# Fitting an antibody to an XRE family transcriptional regulator

A lysine on a short loop between two helices was the landmark of this site, offering a positive charge at the end of a long hydrocarbon stem. It belonged to an XRE family transcriptional regulator from Comamonadaceae, and the binder was an antibody Fv.

Target sequence: MDNLKTRILGMKTEERDQLASSAGTTRGLLNQIAFGGKQIELGLADCFVALLPGLTLDGIPLTERARRQAKVRASAKRRRPAVAEAEQGV

Starting design: VH: QVQLVESGPGLVQPSQSLSITCTVSGFSLTVYAVHWVRQSPGKGLEWLGVIYAFGGTDYNAAFISRLSITKDNSKSQVFFKMNSLQPNDTAVYYCDRKIFGSDDPSYWGQGTLVTVSA VL: DVLMTQSPLSLPVSLGDQASISCRSSQTLLDPYGINFLEWYLQKPGQSPKLLIYKGSNRDYGVPDRFSGSGSGTDFTLKISRVEAEDLGVYYCFQHVNDKYTFGGGTKLEIK

Predicted structure:
């Protein structure tokens, strides 16, 4: 399925190196995510979501703590209407 | 449903070029790499090359001087071109969506037989 | 290049026998994090190859317990504890270290 593991496995090594550099991590960590089942924290997960078009947090192997943080963050967004958020961003 | 279908010429004369089109469905070429493999009675399975999601390629060193793999993501097509065919290039050629090092399902095309006249 | 050497090339067996197939690489397939980039495939007549073992020893989903992979680094073994008729075909080892991809020469498992 289209998730972080699949995206990494679809990349050439040079592209994996570029992704790792852009996200502030290493190719070794990317290999652990793709082959080793490594779970990551929300900060690094947000970097991958920003760097890989169409990827969402649902496609990222999150630690238990990161899953809780993401759930709390999503609940807070639902309590603030999107229109109010857009106006407040000014 | 994931599917890959090779379309090739069948018969090729010595020294001519081989062009095979792999048409894919059920997945995006912008996410998955596509590999090319051939099988001959004398050599078994031979890995030939790959085109990655972002368009990079790798080739088997024995073929790099005469093999080119390209793609059109919007048409869901991968193009395999090999120059200077000889009789020992007679084989069944496959494209596949294979994720190596994972238990994810592999999907192979049906294969296309390419015969190079002696 | 990474060279892959399989032995034997042909392995005649009787049904119910144990079979053992060897694969050796010219370079280590073990990465610094302990992952072996080695797979085993079975190709039955008229079919596409099917994954049996990945990461050297992990059985693919639905692969019977009688198949086991072992070894690390440069030396790998596939064992079949009790050969059944459905196991006949050609077995290939395969490596994928650092965007290099190599099949072994194959081992034909066939009835004596």
């Amino acid at each position: 399925m289209d998730n972080l593991k699949t995206r990494i496995l679809g990349m050439k090594t040079e592209e994996r190196d570029q992704l790792a550099s852009s996200a502030g991590t290493t190719r070794g960590l990317l290999n652990q995510i793709a082959f080793g089942g490594k779970q990551i924290e929300l900060g690094l997960a947000d970097c991958f979501v920003a760097l890989l078009p169409g990827l969402t947090l649902d496609g990222i192997p999150l630690t238990e703590r990161a899953r809780r943080q993401a759930k709390v963050r999503a609940s807070a967004k639902r309590r603030r209407p999107a229109v109010a958020e857009a106006e407040q961003g000014v | 449903q994931v599917q890959l279908v090779e379309s090739g010429p069948g018969l090729v004369q010595p020294s001519q070029s081989l062009s095979i089109t792999c048409t894919v469905s059920g997945f995006s070429l912008t996410v998955y790499a596509v590999h090319w493999v051939r099988q001959s009675p004398g050599k078994g399975l031979e890995w030939l090359g790959v085109i990655y999601a972002f368009g990079g390629t790798d080739y088997n060193a024995a073929f790099i001087s005469r093999l080119s793999i390209t793609k059109d993501n919007s048409k869901s097509q991968v193009f395999f071109k090999m120059n200077s065919l000889q009789p020992n290039d007679t084989a069944v050629y496959y494209c596949d969506r294979k994720i190596f090092g994972s238990d994810d399902p592999s999907y192979w095309g049906q294969g296309t037989l390419v015969t190079v006249s002696a | 290049d990474v060279l892959m050497t399989q032995s034997p090339l042909s392995l005649p067996v009787s049904l119910g026998d144990q079979a053992s197939i060897s694969c050796r690489s010219s370079q280590t397939l073990l990465d610094p994090y302990g992952i072996n980039f080695l797979e085993w495939y079975l190709q039955k007549p008229g079919q596409s190859p099917k994954l049996l073992i990945y990461k050297g020893s992990n059985r693919d989903y639905g692969v019977p317990d009688r198949f086991s992979g072992s070894g690390s680094g440069t030396d790998f073994t596939l064992k079949i504890s009790r050969v059944e008729a459905e196991d006949l075909g050609v077995y290939y080892c395969f490596q994928h270290v650092n965007d290099k991809y190599t099949f072994g020469g194959g081992t034909k498992l066939e009835i004596k």

Every structure and outcome here was computed, and none was measured. Antibody residues carry the prefix HC (heavy chain) or LC (light chain) and are numbered sequentially along each chain. Residues without a prefix belong to the target.

At the start, that lysine, K12, formed a salt bridge with HC D58 and lay against HC Y52. Each candidate was built from, and compared with, the best design so far, called the template.

## 1. HC Y32W and LC D99F

HC Y32, in CDR-H1, hydrogen-bonded to the M1 backbone and rested on T6, while LC D99, in CDR-L3, hydrogen-bonded to the backbone and side chain of T13. The candidate came out far behind in the prediction and could not be placed reliably on the target. Both substitutions removed polar groups, so either could have been responsible.

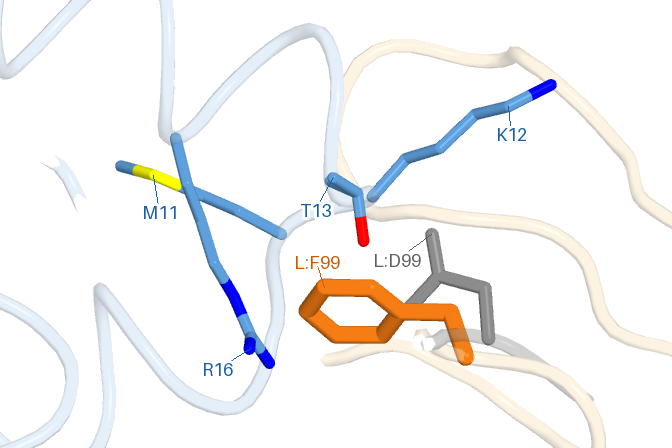
LC D99F laid onto the earlier pose near M11, K12, T13 and R16, with the old side chain gray, the new one orange and target residues blue. Throughout, dashed lines are the polar contacts of just the one model drawn; the discussion ignores those that don't recur across predictions.

## 2. HC F54Y

The ring of HC F54, in CDR-H2, lay against M11 and E15. With tyrosine, predicted affinity fell sharply, and no dependable binding arrangement emerged. The added hydroxyl may have lacked room or a hydrogen-bonding partner.

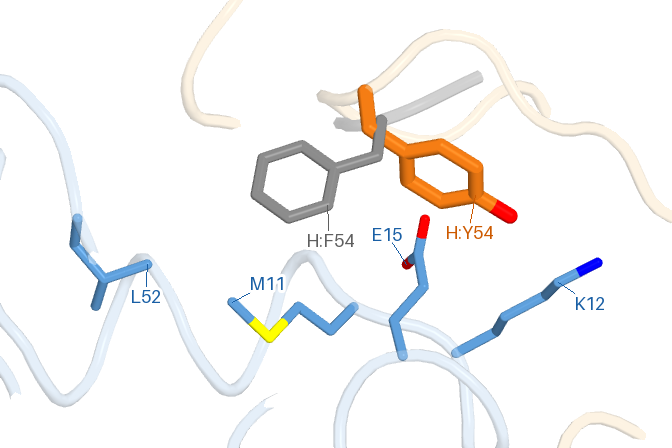
HC F54Y beside M11, K12, E15 and L52.

## 3. LC D99E

This substitution lengthened the acid that held T13 by one methylene. It was predicted to stabilize the complex and entered the template. The glutamate kept the hydrogen bonds to T13 and added packing against K12, though it approached the like charge of E14. Elsewhere, the backbones of HC F54 and HC G55 gained hydrogen bonds to E15, while HC Y52 left G10. Longer reach probably let the antibody settle more favorably.

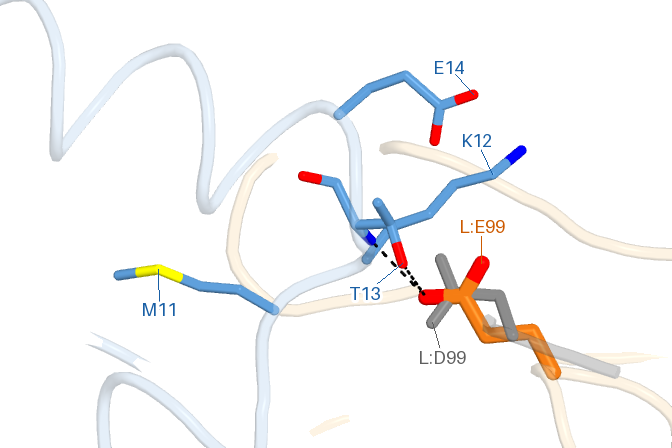
LC D99E with M11, K12, T13 and E14.

## 4. HC G56M and LC N58S

HC G56, in CDR-H2, bonded to E15 through its backbone, and LC N58, in CDR-L2, had no lasting target contact. Predicted affinity rose, and both substitutions were carried forward. Methionine kept the backbone bond and spread across K12, E14 and E15. LC E99 gained a salt bridge to K12, while HC T57 lost its backbone bond to that lysine. Since LC S58 remained unengaged, methionine was the likelier contributor, although this pair could not establish that.

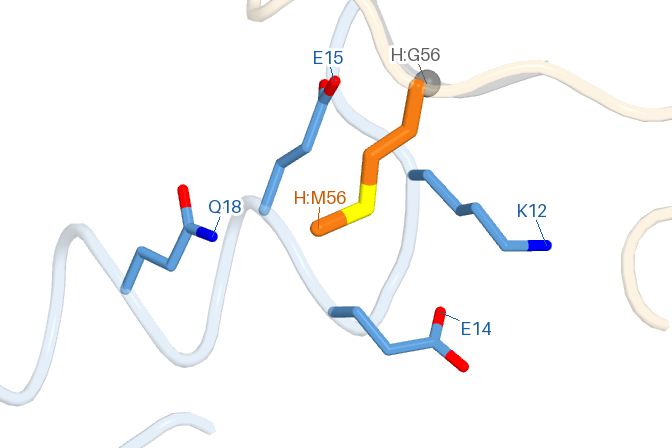
HC G56M among K12, E14, E15 and Q18.

## 5. HC G101L

HC G101, in CDR-H3, only grazed K5, L9 and F35. Leucine left predicted affinity about the same and was not kept. It packed against F35, but HC I99 lost contact with T6, perhaps offsetting the gain.

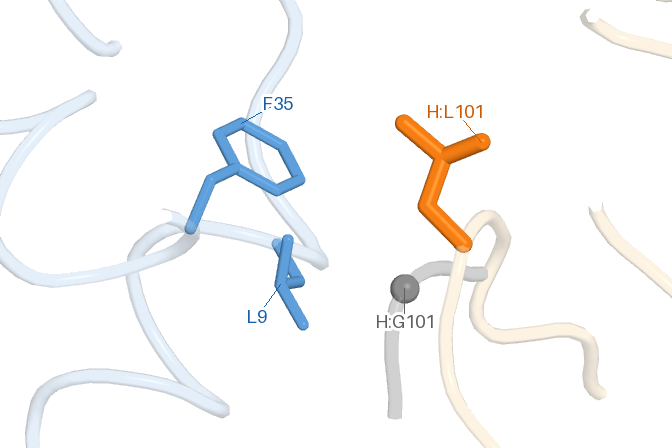
HC G101L near L9 and F35.

## 6. LC E99D

LC E99 held T13 and formed a salt bridge with K12. Restoring aspartate was predicted to destabilize the complex greatly. The shorter acid retained the T13 bonds and avoided E14, but lost the salt bridge. Reaching the lysine apparently mattered more than escaping the nearby negative charge.

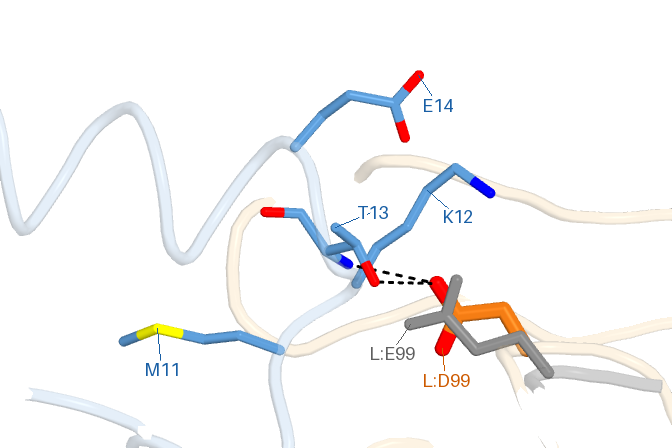
LC E99D alongside M11, K12, T13 and E14.

## 7. HC G101D and HC S102L

In the template, HC G101 skimmed K5, L9 and F35, and HC S102 just brushed L9. The candidate finished roughly level in the prediction, so the template stood. The aspartate's backbone bonded to K5, and leucine covered K5, T6 and L9. These added contacts brought no evident benefit.

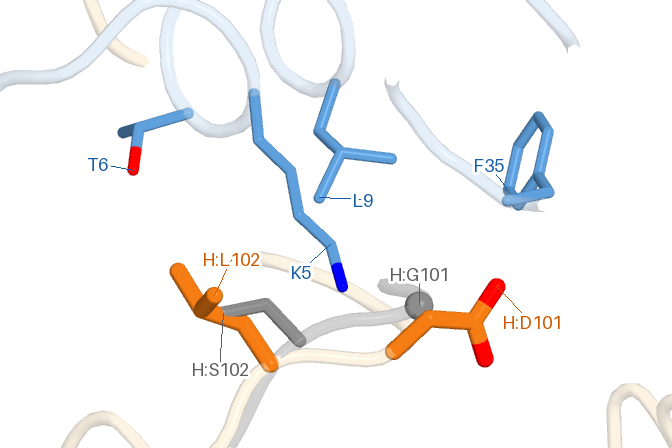
HC G101D and HC S102L with K5, T6, L9 and F35.

## 8. HC Y32N and HC G101L

HC Y32 engaged M1 and T6, whereas HC G101 made only glancing contacts. Predicted affinity dropped steeply. Asparagine lost the M1 bond and scarcely reached T6, leucine again met F35, and HC I99 slipped off L9. Because HC G101L alone had been neutral in this template, losing the tyrosine was the probable cause.

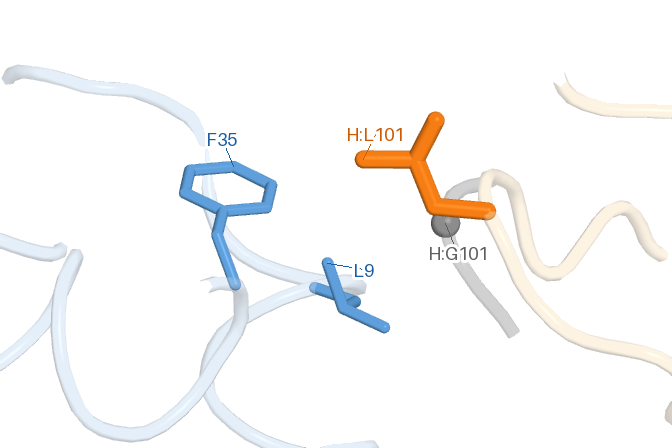
HC G101L, one substitution of the pair, beside L9 and F35.

## 9. HC A53V

HC A53, in CDR-H2, shared a backbone-to-backbone hydrogen bond with G10. Valine came out ahead in the prediction and joined the template. It preserved that bond, packed against G10 and M11, and added a backbone bond to E15. Its small branched side chain seemed to fill space beside the target's glycine.

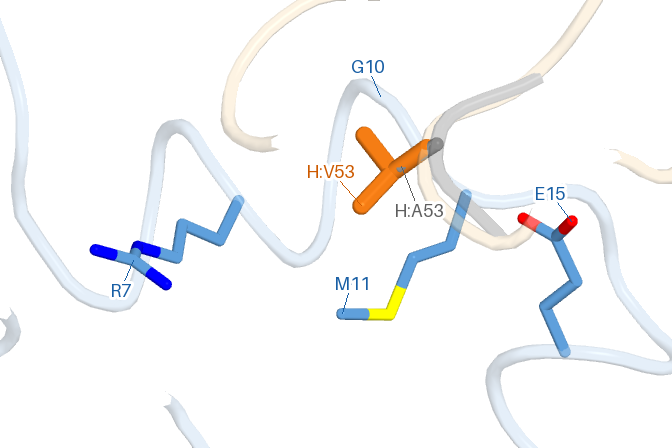
HC A53V near R7, G10, M11 and E15.

## 10. HC S102K

HC S102 had only a faint contact with L9. Lysine made no appreciable difference to predicted affinity and was set aside. It found no consistent partner and probably stayed in solvent. HC I99 lost its packing against T6 and L9, apparently at little cost.

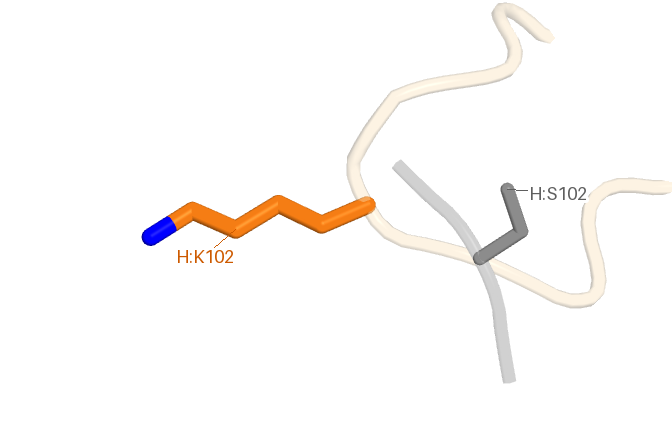
HC S102K, with the old binder laid onto the new pose and no target residue close enough to draw.

## 11. HC M56Q

HC M56 stretched over K12, E14 and E15. Glutamine, similar in length but polar, was predicted to destabilize the complex. It kept the K12 and E15 contacts but no longer reached E14, and the salt bridge from LC E99 to K12 disappeared. Methionine may have helped position the lysine by packing along its stem.

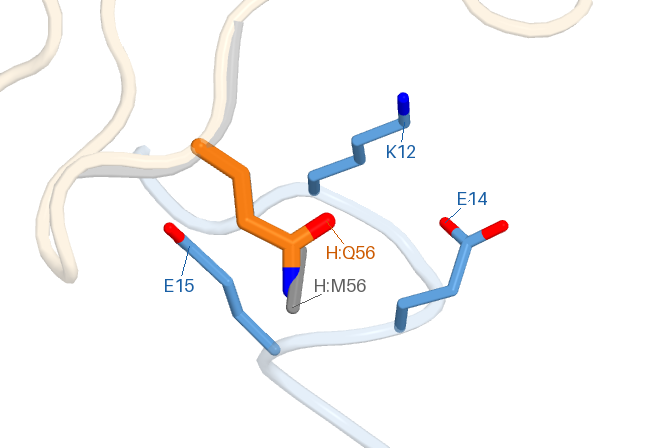
HC M56Q with K12, E14 and E15.

## 12. HC Y52I and HC I99R

HC Y52, in CDR-H2, lay against M11 and K12, and HC I99, in CDR-H3, against T6 and L9. This candidate fell far behind in the prediction, and its position on the target was uncertain. Removing the aromatic ring or placing a bulky charge near L9 could each have done harm, but their effects were not separated.

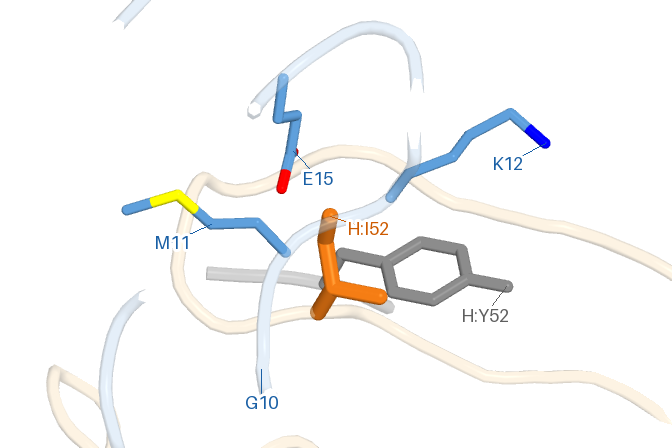
HC Y52I laid onto the earlier pose near G10, M11, K12 and E15.

## 13. HC Y32G

This substitution removed the side chain that bonded to M1 and leaned on T6. The loss in predicted affinity was large. Glycine made no sustained contact, and neighboring HC V31 lost its packing against R7. Together with the asparagine candidate, this suggested that the tyrosine anchored CDR-H1 at the target's N-terminus.

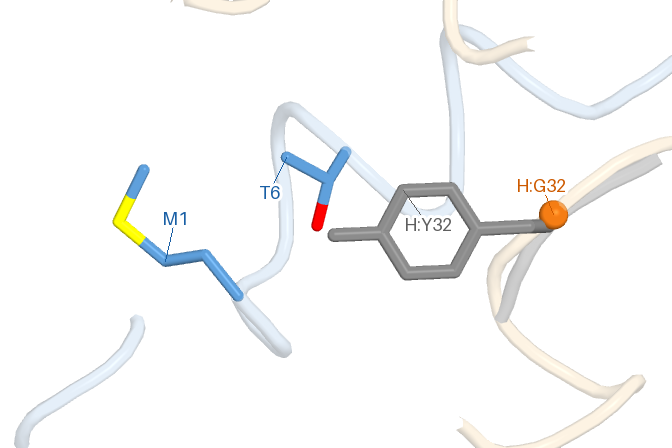
HC Y32G beside M1 and T6.

## 14. HC I99N

HC I99 rested against T6 and L9. With asparagine, predicted affinity held about steady, and the template was unchanged. The new side chain only brushed those residues, implying that this hydrophobic packing contributed little.

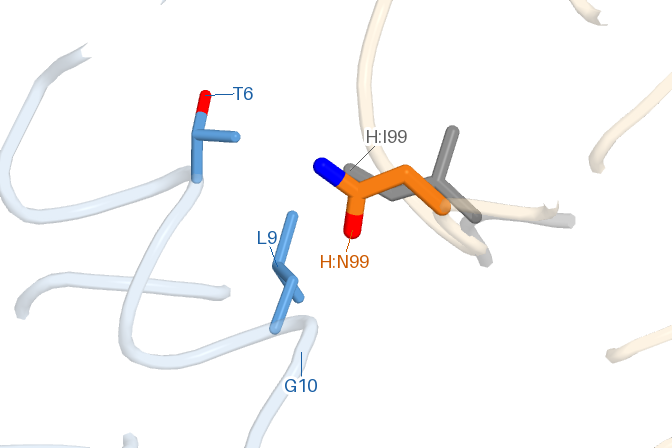
HC I99N near T6, L9 and G10.

## 15. HC M56D

Aspartate replaced the methionine covering K12, E14 and E15. The substitution was predicted to destabilize the complex severely. It still touched K12 and E15 but brought a negative charge close to the latter. LC E99 lost its salt bridge and HC V53 its M11 and E15 contacts, and gains elsewhere did not compensate. Charge repulsion plausibly explained why aspartate fared worse than glutamine.

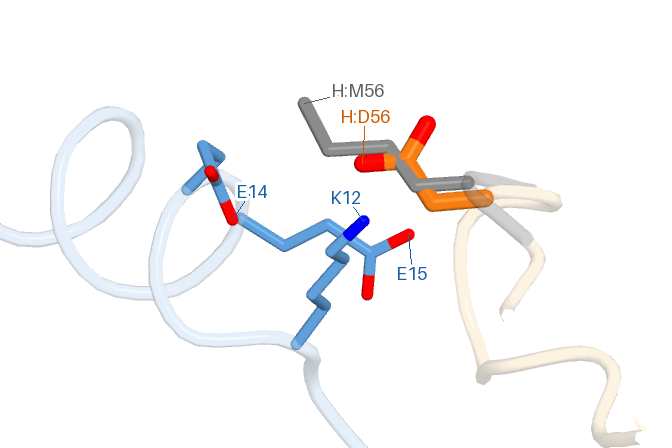
HC M56D among K12, E14 and E15.

## 16. HC V31L

HC V31, in CDR-H1, nestled against D2, T6 and R7. Leucine came out far behind in the prediction. It retained D2 and R7 but lost T6, while HC V53 lost its hold on M11 and E15. The longer side chain may have shifted the fit enough to disturb CDR-H2.

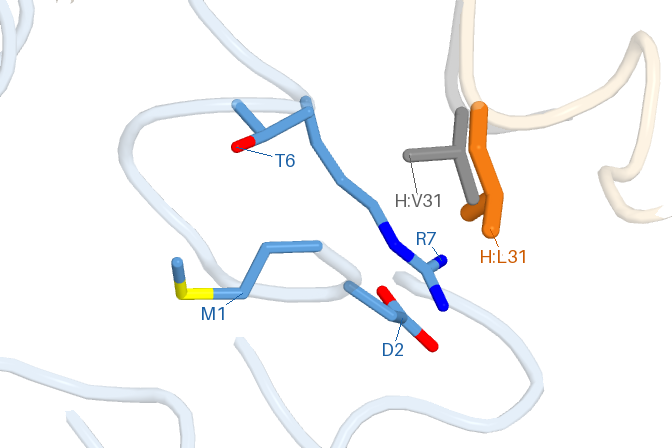
HC V31L with M1, D2, T6 and R7.

## 17. HC F100L

HC F100, in CDR-H3, made marginal contact with L9. The prediction put leucine about even with it, so phenylalanine stayed. Leucine touched L9 just as lightly, while LC F37 gained contact with F35 and HC I99 lost T6. The aromatic ring seemed dispensable here.

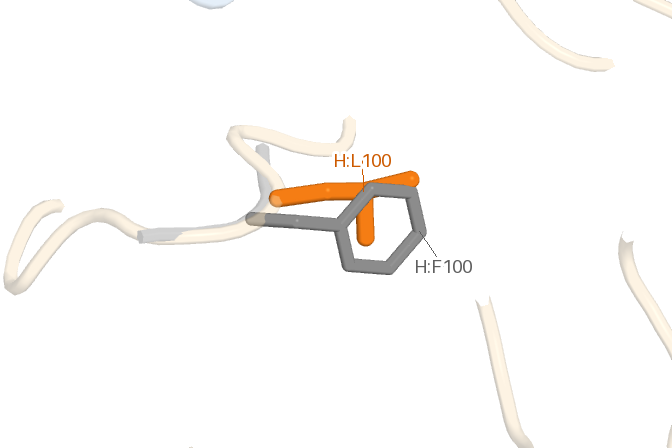
HC F100L, with no target residue near enough to be drawn.

## 18. HC G55R

HC G55, in CDR-H2, hydrogen-bonded to E15 through its backbone. Predicted affinity hardly moved with arginine, which was not adopted. The bond persisted and the side chain added no contact, consistent with a position that worked through its main chain.

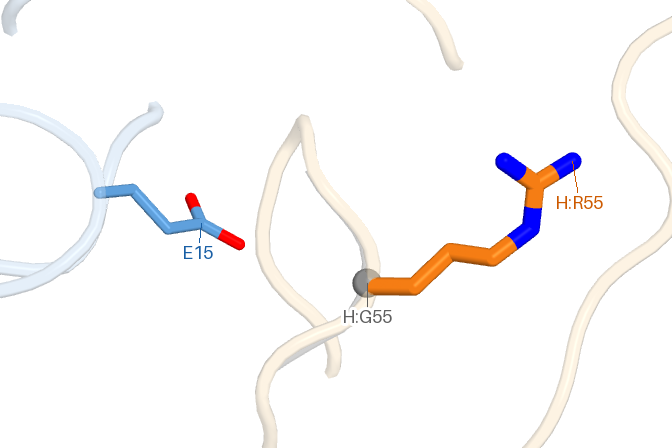
HC G55R beside E15.

## The final design

The best design was candidate 9, which combined HC A53V, HC G56M, LC N58S and LC D99E. It came out far ahead of the start in the prediction, with a confidently modelled interface.

Final design: VH: QVQLVESGPGLVQPSQSLSITCTVSGFSLTVYAVHWVRQSPGKGLEWLGVIYVFGMTDYNAAFISRLSITKDNSKSQVFFKMNSLQPNDTAVYYCDRKIFGSDDPSYWGQGTLVTVSA VL: DVLMTQSPLSLPVSLGDQASISCRSSQTLLDPYGINFLEWYLQKPGQSPKLLIYKGSSRDYGVPDRFSGSGSGTDFTLKISRVEAEDLGVYYCFQHVNEKYTFGGGTKLEIK

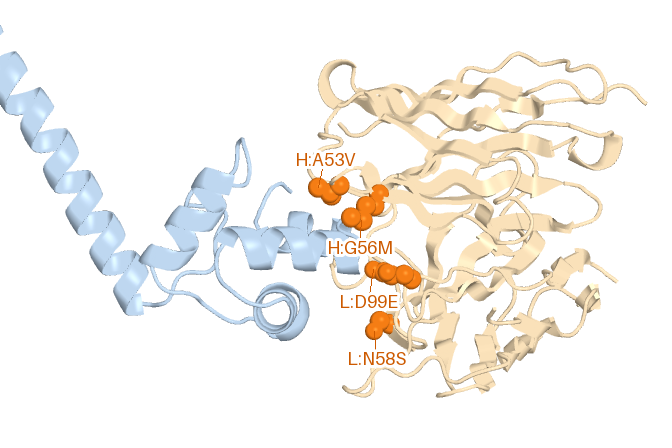
The final complex, with the target pale blue, the binder pale orange and side chains that differ from the start as orange spheres.

## What this target wanted from a binder

The predictions favored a close fit around the stretch from G10 to E15, centered on K12. HC D58 and LC E99 paired with the lysine's charge, and glutamate at LC 99 had the reach to do so while holding T13. Around them, the preferred side chains were a small branched hydrophobe at HC 53, phenylalanine at HC 54 and a long, flexible nonpolar residue at HC 56. HC Y52 also packed here, though it was never changed alone, and the CDR-H2 backbone bonded to E15. At the target's N-terminus, the predictions favored compact valine at HC 31 and tyrosine at HC 32.

The changes to avoid, by the same predictions, were polar and especially acidic residues at HC 56, a shorter acid at LC 99, a small residue at HC 32, and even the modest enlargements HC V31L and HC F54Y. HC 55 and HC 99 to 102 tolerated several substitutions, but extra contacts from CDR-H3 to K5, L9 or F35 brought no clear rise in predicted affinity.